The target is the regulatory protein RecX from unclassified Chloroflexota.

Target sequence: MQENSEGLLDNDETILVMVHKRIRKRAGYDLDSEDITRALGELGYPLTEDEVLEGLGHLKREGYIRAFEDTDETVRRNPRIVRYWGLEITPEGAMKAIDLMNQFRYGA

Starting nanobody, numbered sequentially along the chain: QVQLVESGGGLVQPGGRLRLSCAASGFIPGIMLMQWYRQSPGTERELVAAINIFDDSTDYGDSVKGRFTISRDNAKTTVYLEMNSLKPEDTATYYCSAGSRRSQYWGRGTQVTVSS

Predicted complex (target, then binder):
């Protein structure tokens, strides 16, 4: 999907909101990209693992999350990321997730 | 590619009840809200109810608060609007909508008529 002037795609926004939700609920364990994919699926939001990885990459580049990366060892230059782990949200990311959630309240 | 299909509309007496259903077929990228809107001839569409798909939080238009309830089924495939204590001014075409920050998708609508 196309980037907009804010640098986030529709999937990026959905993934950021899920990261924010899951970090608030974790019980002392590391959150990883597989957890995010699973949590979205449980809500009926069927992003593939690759789509989640792409979105987490965008969010990390934009400074909304921090994460460690596991890469595909078969690629020696610019290796593909196959997992993000140790997910944390930055203050900017948390504020953005809250703003996104608030933007969907209309009318009443 | 995505289709929202409303059902459950009809003719009902004042004080009656109806339950509208909205089934989503296909996937809608970036959707965070499912909503019900309504429109009477000669008026603008107005928000009736909204539900956030991430936390099930809800909002309602002032004219329907306490009478209407939005919900989702356990399988997360259908959104409902339960309408109680219906009044003649609730007569309208009711539309299911799915919204992201950038886009809003609409069903064809289902007619609700409240008449004595």
């Amino acid at each position: 999907m196309q980037e907009n002037s804010e640098g986030l795609l529709d999937n990026d926004e959905t993934i950021l909101v899920m990261v924010h939700k899951r970090i608030r609920k974790r019980a002392g364990y590391d959150l990883d990209s597989e957890d995010i994919t699973r949590a979205l699926g449980e809500l009926g939001y069927p992003l593939t693992e690759d789509e989640v990885l792409e979105g987490l990459g965008h969010l990390k580049r934009e400074g909304y999350i921090r994460a460690f990366e596991d890469t595909d060892e078969t690629v020696r230059r610019n290796p593909r990321i196959v997992r993000y782990w140790g997910l944390e949200i930055t203050p900017e990311g948390a504020m953005k997730a809250i703003d996104l959630m608030n933007q969907f309240r209309y009318g009443a | 590619q995505v289709q929202l299909v409303e059902s459950g509309g009809g003719l009902v007496q004042p004080g009656g009840r109806l339950r509208l259903s909205c089934a989503a077929s296909g996937f809608i990228p970036g959707i965070m809200l499912m909503q019900w809107y309504r429109q009477s001839p000669g008026t603008e569409r107005e928000l009736v109810a909204a539900i956030n798909i991430f936390d099930d939080s809800t909002d309602y238009g002032d004219s329907v608060k306490g009478r209407f309830t939005i919900s989702r089924d356990n399988a997360k495939t259908t959104v409902y609007l339960e309408m109680n204590s219906l009044k003649p001014e609730d007569t309208a075409t009711y539309y299911c909508s799915a919204g992201s920050r950038r886009s809003q998708y609409w069903g064809r609508g289902t007619q609700v008529t409240v008449s004595s």

All structures and outcomes below are a structural model's predictions, plausible but untested by experiment.

## Mutant 1: S100D

How does S100D, in the nanobody's CDR3, affect the starting design?

Prediction: The mutant underperforms in silico. Neither version can be placed reliably on RecX, so contacts offer no explanation. The starting sequence remains the working design.

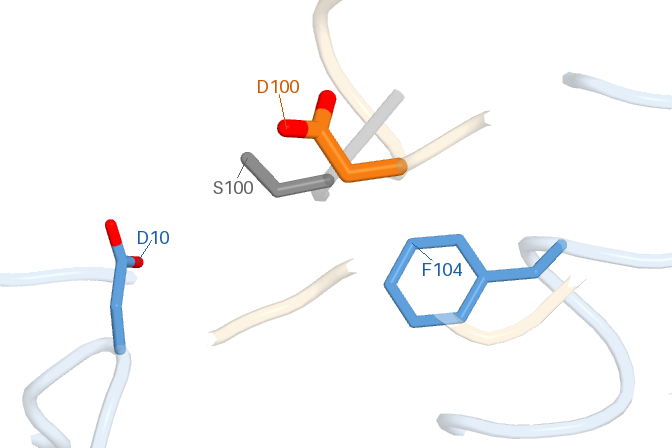
S100D with target Asp10 and Phe104, showing the old side chain in gray, the new one in orange and target residues in blue. The close-ups each come from a single predicted structure, whose polar contacts are dashed; the description keeps to bonds found in a majority of the models.

## Mutant 2: P29A

What does P29A do in CDR1?

Prediction: The change is predicted to be beneficial and enters the working design. The nanobody now adopts a defined pose, with its Ala29 against target Asn11, Thr14 and Leu47. Removing proline's backbone constraint may let the loop settle there.

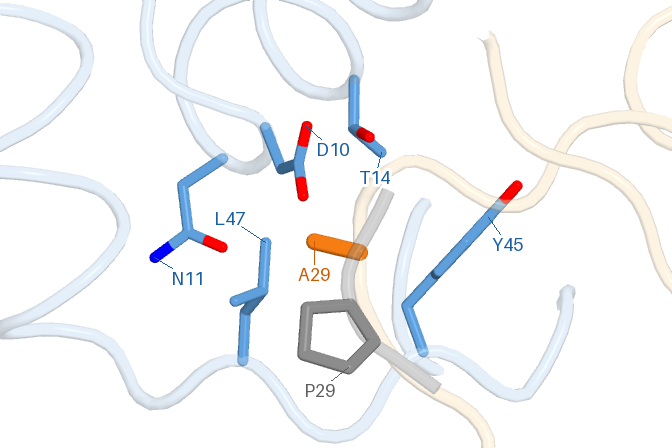
P29A with target Asn11, Thr14 and Leu47.

## Mutant 3: M32I

What follows from M32I, a swap of hydrophobic residues in CDR1?

Prediction: It is strongly deleterious in the model. Binder Met32 lies against target Glu13, Val17 and Phe104, whereas the mutant has no dependable placement. Isoleucine branches close to the backbone and may fit this space poorly. Methionine stays.

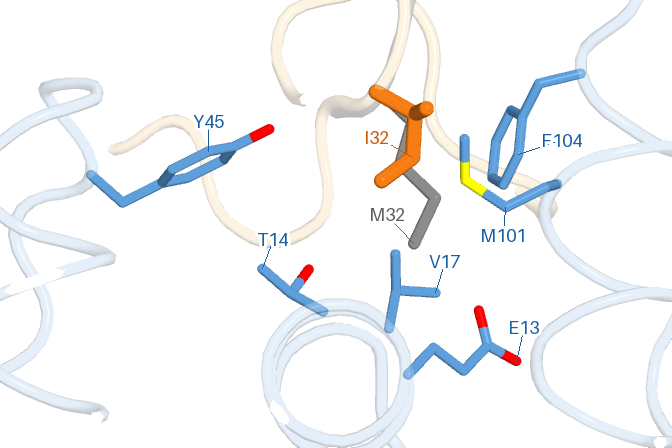
M32I with target Glu13, Val17 and Phe104.

## Mutant 4: M32F

How does an aromatic ring fare at the same position, with M32F?

Prediction: This mutant outperforms the working design in silico and replaces it. Binder Phe32 keeps methionine's partners and also reaches target Thr14 and Leu100. The flat ring probably fills this largely nonpolar patch more completely.

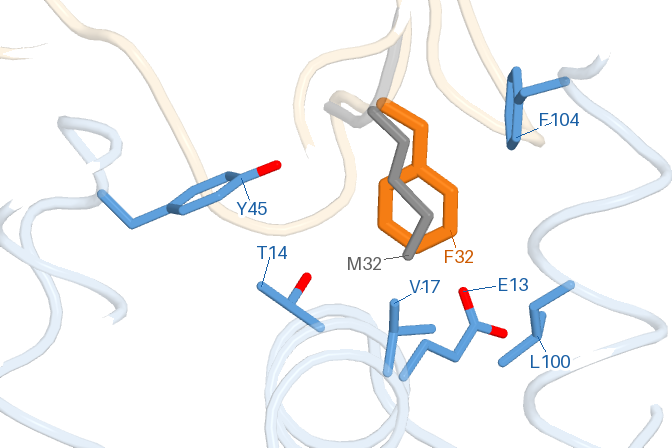
M32F with target Glu13, Thr14, Val17, Leu100 and Phe104.

## Mutant 5: G30Q, L33T, I53Y, D55G

What happens when G30Q and L33T in CDR1 accompany I53Y and D55G in CDR2?

Prediction: The set is predicted to be highly deleterious and is dropped. In the working design, the backbone of Gly30 hydrogen-bonds to target Thr14, Leu33 meets target Phe104 and Tyr106, Ile53 meets target Leu43 and Tyr45, and Asp55 touches target Met101. The mutant has no clear pose, and no single change can be blamed.

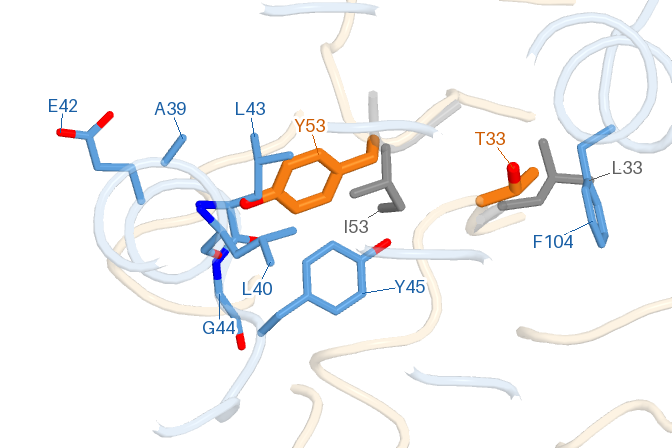
L33T and I53Y laid onto the earlier design's pose, with target Leu43, Tyr45 and Phe104.

## Mutant 6: F32W

What is the effect of enlarging the CDR1 ring with F32W?

Prediction: The mutant underperforms in silico, so phenylalanine stays. Binder Trp32 keeps most of the packing and hydrogen-bonds to target Thr14. However, the backbone bond to that threonine shifts from binder Gly30 to Ala29. Binder Lys76 gains target Leu43, but binder Phe54 loses target Leu40 and Met101. The larger ring seems to displace its neighbors.

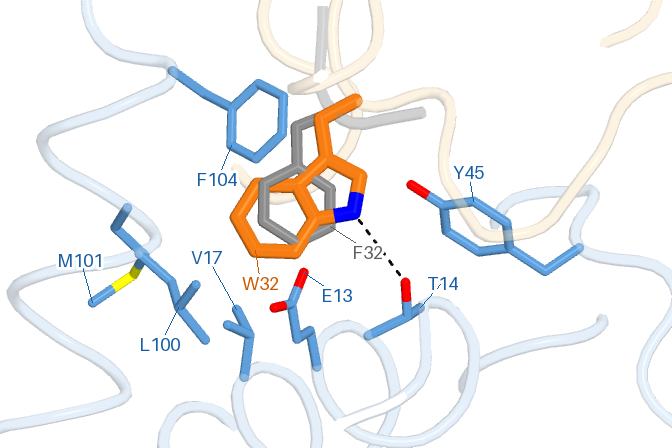
F32W with target Thr14, Val17, Met101 and Phe104.

## Mutant 7: F32Q

How does the same site respond to a polar amide, with F32Q?

Prediction: The change is predicted to be severely deleterious and is discarded. The ring's contacts, including target Val17, Leu100 and Phe104, give way to an uncertain placement. Glutamine is probably too polar for these neighbors.

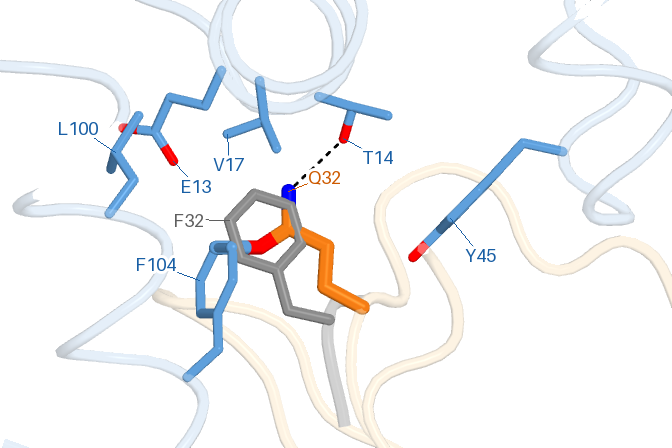
F32Q with target Val17, Leu100 and Phe104.

## Mutant 8: R101L

What comes of R101L, which removes a positive charge from CDR3?

Prediction: It underperforms by a wide margin in silico and is not kept. Binder Arg101 forms salt bridges with target Glu6 and Glu13, hydrogen-bonds to Gln103 and rests on Phe104. Leucine merely packs against the last two, and binder Phe54 also loses target Leu40. Losing the polar interactions is the likely cost.

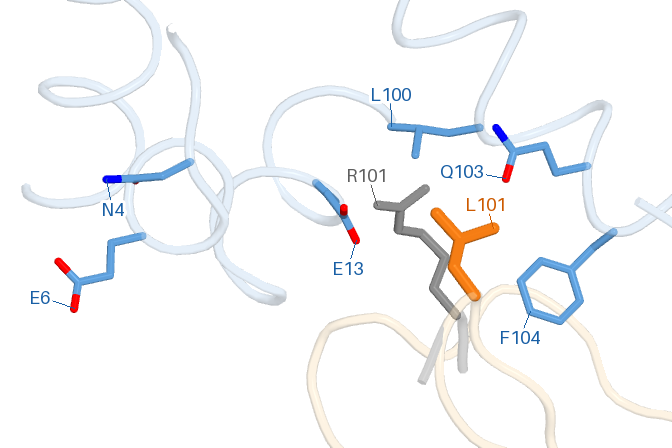
R101L with target Glu6, Glu13, Gln103 and Phe104.

## Mutant 9: A29F

What does a bigger side chain do in CDR1, with A29F?

Prediction: The modelled effect is strongly deleterious, and alanine remains. Binder Ala29 nestles against target Asn11, Thr14 and Leu47, but with phenylalanine no convincing complex emerges. There may be too little room for the ring.

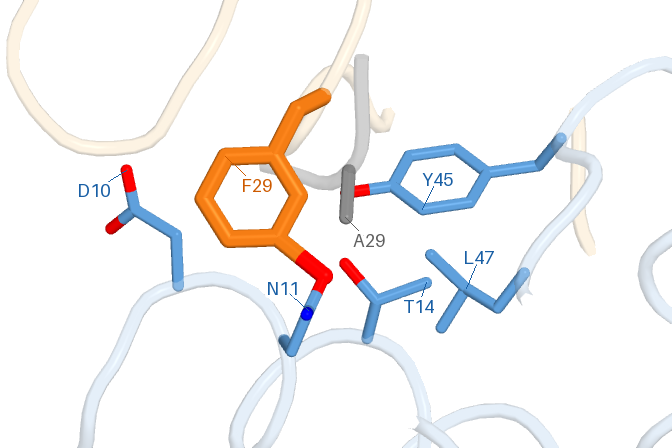
A29F with target Asn11, Thr14 and Leu47.

## Mutant 10: I28L

How does the conservative CDR1 change I28L fare?

Prediction: It underperforms in silico and is set aside. Binder Ile28 only grazes target Tyr45 and Pro46, and leucine grazes just the tyrosine. Such faint contacts do not readily explain the result.

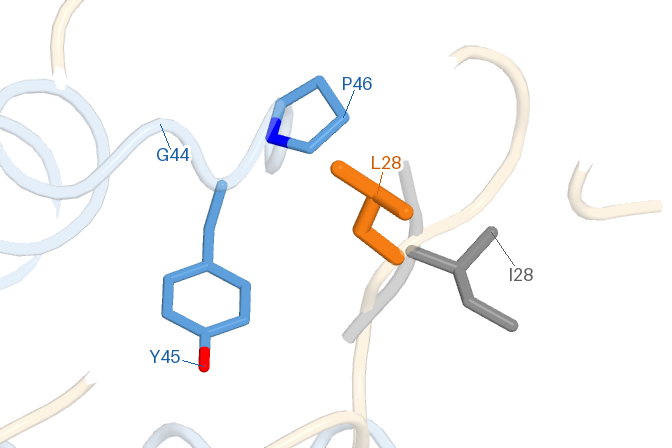
I28L with target Gly44, Tyr45 and Pro46.

## Mutant 11: I28T, N52H, G99K, R101T

What results from combining I28T in CDR1, N52H in CDR2, and G99K and R101T in CDR3?

Prediction: The combination is predicted to be beneficial and becomes the working design. Binder His52 and Lys99 press against target Phe104, which their predecessors only brush. Binder Thr101 gives up arginine's salt bridges but, unlike leucine, hydrogen-bonds to target Glu13, and it still meets Phe104. Binder Thr28 stays peripheral.

Elsewhere, binder Phe27 gains target Gly44, while binder Phe32 loses target Thr14 and Leu100, and binder Asp55 loses target Met101. Closer packing around target Phe104 may outweigh these losses, though no change is tested alone.

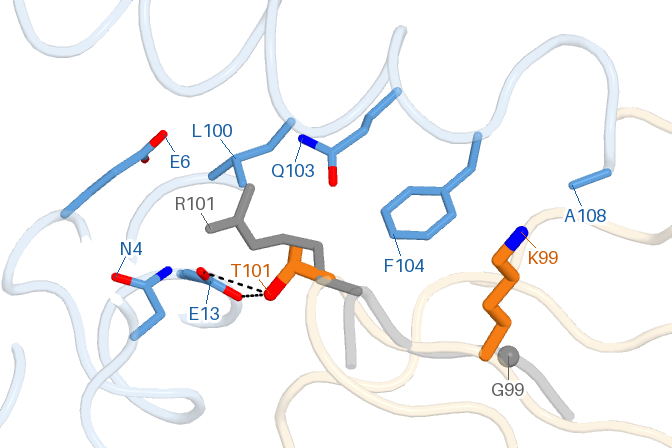
R101T and G99K with target Glu6, Glu13, Gln103 and Phe104.

## Mutant 12: F32S

What happens when F32S puts a small polar residue into CDR1?

Prediction: The mutant underperforms heavily in silico, so the ring is retained. Binder Phe32 touches target Glu13, Val17 and Phe104, while serine reaches only the last. New contacts appear, including binder Phe54 with target Phe104, but binder Phe27 loses target Gly44 and binder Leu33 loses target Phe104. Serine probably leaves a gap that rearrangement cannot fill.

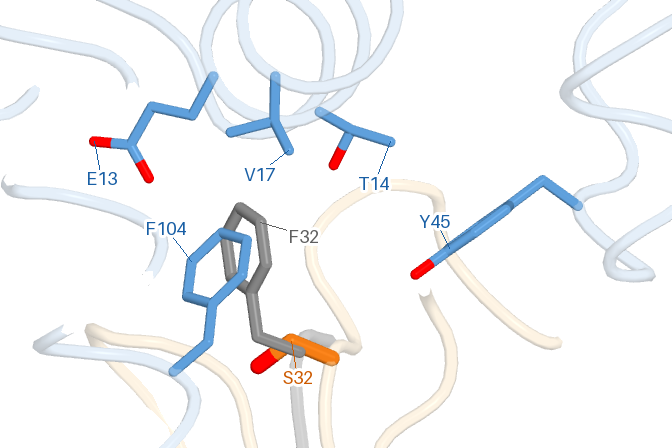
F32S with target Glu13, Val17 and Phe104.

## Mutant 13: D59T

How does D59T, in CDR2, affect the design?

Prediction: It outperforms the working design in silico and is carried forward. Binder Asp59 scarcely reaches target Tyr106, whereas threonine lies against both Tyr106 and Gly107. Binder Leu33 gains target Gly107 and Ala108, and binder Gln35 hydrogen-bonds to the backbone of that glycine. An uncharged side chain may let the target's C-terminal tail settle closer.

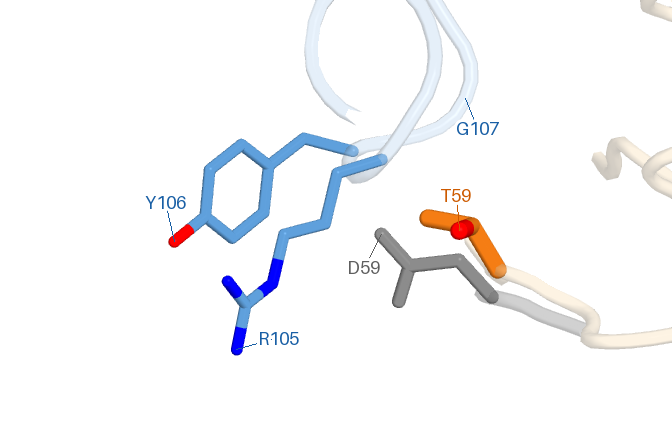
D59T with target Arg105, Tyr106 and Gly107.

## Mutant 14: F27Y, I31Y, F32V, K99M

What do F27Y, I31Y and F32V in CDR1 do together with K99M in CDR3?

Prediction: They are predicted to be highly deleterious and are not adopted. In the working design, Phe27 meets target Gly44 and Tyr45, and the backbone of Ile31 bonds to that tyrosine. Binder Phe32 and Lys99 both lean on target Phe104. The mutant cannot be positioned reliably. F32V is a suspect, since valine branches like isoleucine, but its effect is not isolated.

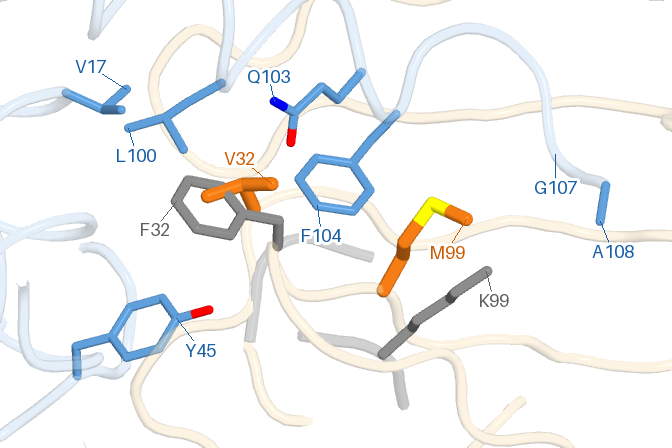
F32V and K99M with target Val17, Tyr45, Phe104 and Ala108.

## Mutant 15: F27Y, A29L, F54I, S100A

What is the joint effect of F27Y and A29L in CDR1, F54I in CDR2 and S100A in CDR3?

Prediction: This mutant greatly underperforms in silico and is dropped, with no trustworthy pose. In the working design, Phe54 sits among target Thr14, Val17, Met18, Leu40, Leu43, Tyr45 and Met101, while binder Ser100 hardly meets RecX. Isoleucine may underfill that pocket, or leucine may crowd the site of binder Ala29, but the changes cannot be separated.

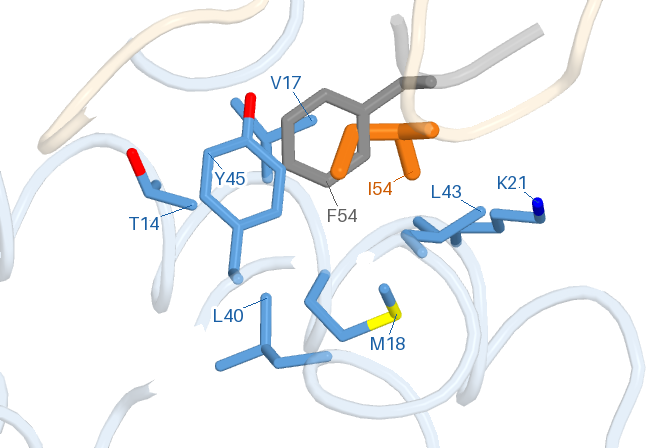
F54I with target Val17, Met18, Leu40, Leu43 and Tyr45.

## Mutant 16: F54Y

What does adding a hydroxyl to the CDR2 ring do, with F54Y?

Prediction: The change is predicted to be deleterious, and phenylalanine stays. Binder Tyr54 keeps the backbone bond to target Lys21 and adds a hydrogen bond to the backbone of target Thr14. However, it loses target Leu40, and binder Phe32 loses target Met101. Accommodating a hydroxyl in this nonpolar pocket may cost more than the new bond returns.

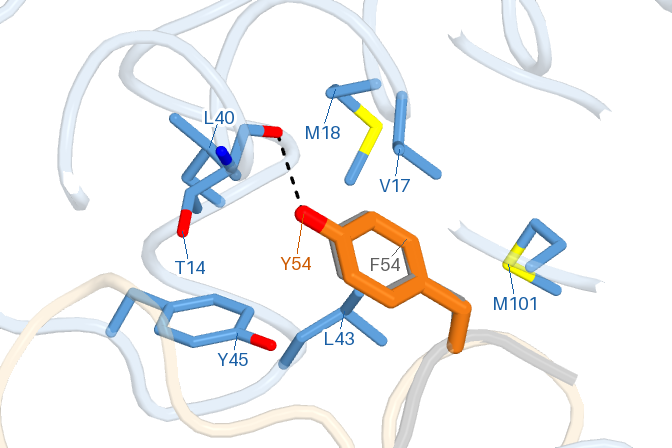
F54Y with target Thr14, Met18, Leu40 and Met101.

## What RecX wants from a binder

The best design is mutant 13, which carries I28T, P29A, M32F, N52H, D59T, G99K and R101T. It far outperforms the start in silico, and its interface is modelled with confidence.

Final sequence: QVQLVESGGGLVQPGGRLRLSCAASGFTAGIFLMQWYRQSPGTERELVAAIHIFDDSTTYGDSVKGRFTISRDNAKTTVYLEMNSLKPEDTATYYCSAKSTRSQYWGRGTQVTVSS

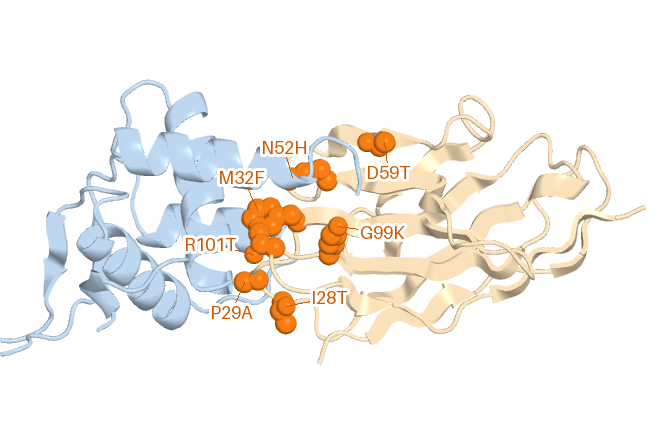
The final complex, with RecX in pale blue, the nanobody in pale orange and side chains that differ from the start as orange spheres.

The predictions favor an interface built on two binder phenylalanines. Phe54 fills the hydrophobic pocket lined by target Val17, Met18, Leu40, Leu43 and Tyr45, and Phe32 covers target Glu13, Val17, Met101 and Phe104. A small alanine suits binder position 29, beside the backbone hydrogen bonds from binder Gly30 and Ile31 to target Thr14 and Tyr45.

Around this core, the favored design surrounds target Phe104 with binder Leu33, His52, Lys99 and Thr101. It answers the target's acidic patch with polar groups: binder Thr101 hydrogen-bonds to Glu13, and binder Arg102 forms salt bridges with Asp10 and Glu13. The binder's uncharged Thr59, along with its Gln35 and Leu33, holds the target's tail.

The predictions argue against polar, beta-branched or oversized residues at binder position 32, proline or a bulky ring at 29, a hydroxyl on the ring at 54, and a purely nonpolar side chain at 101.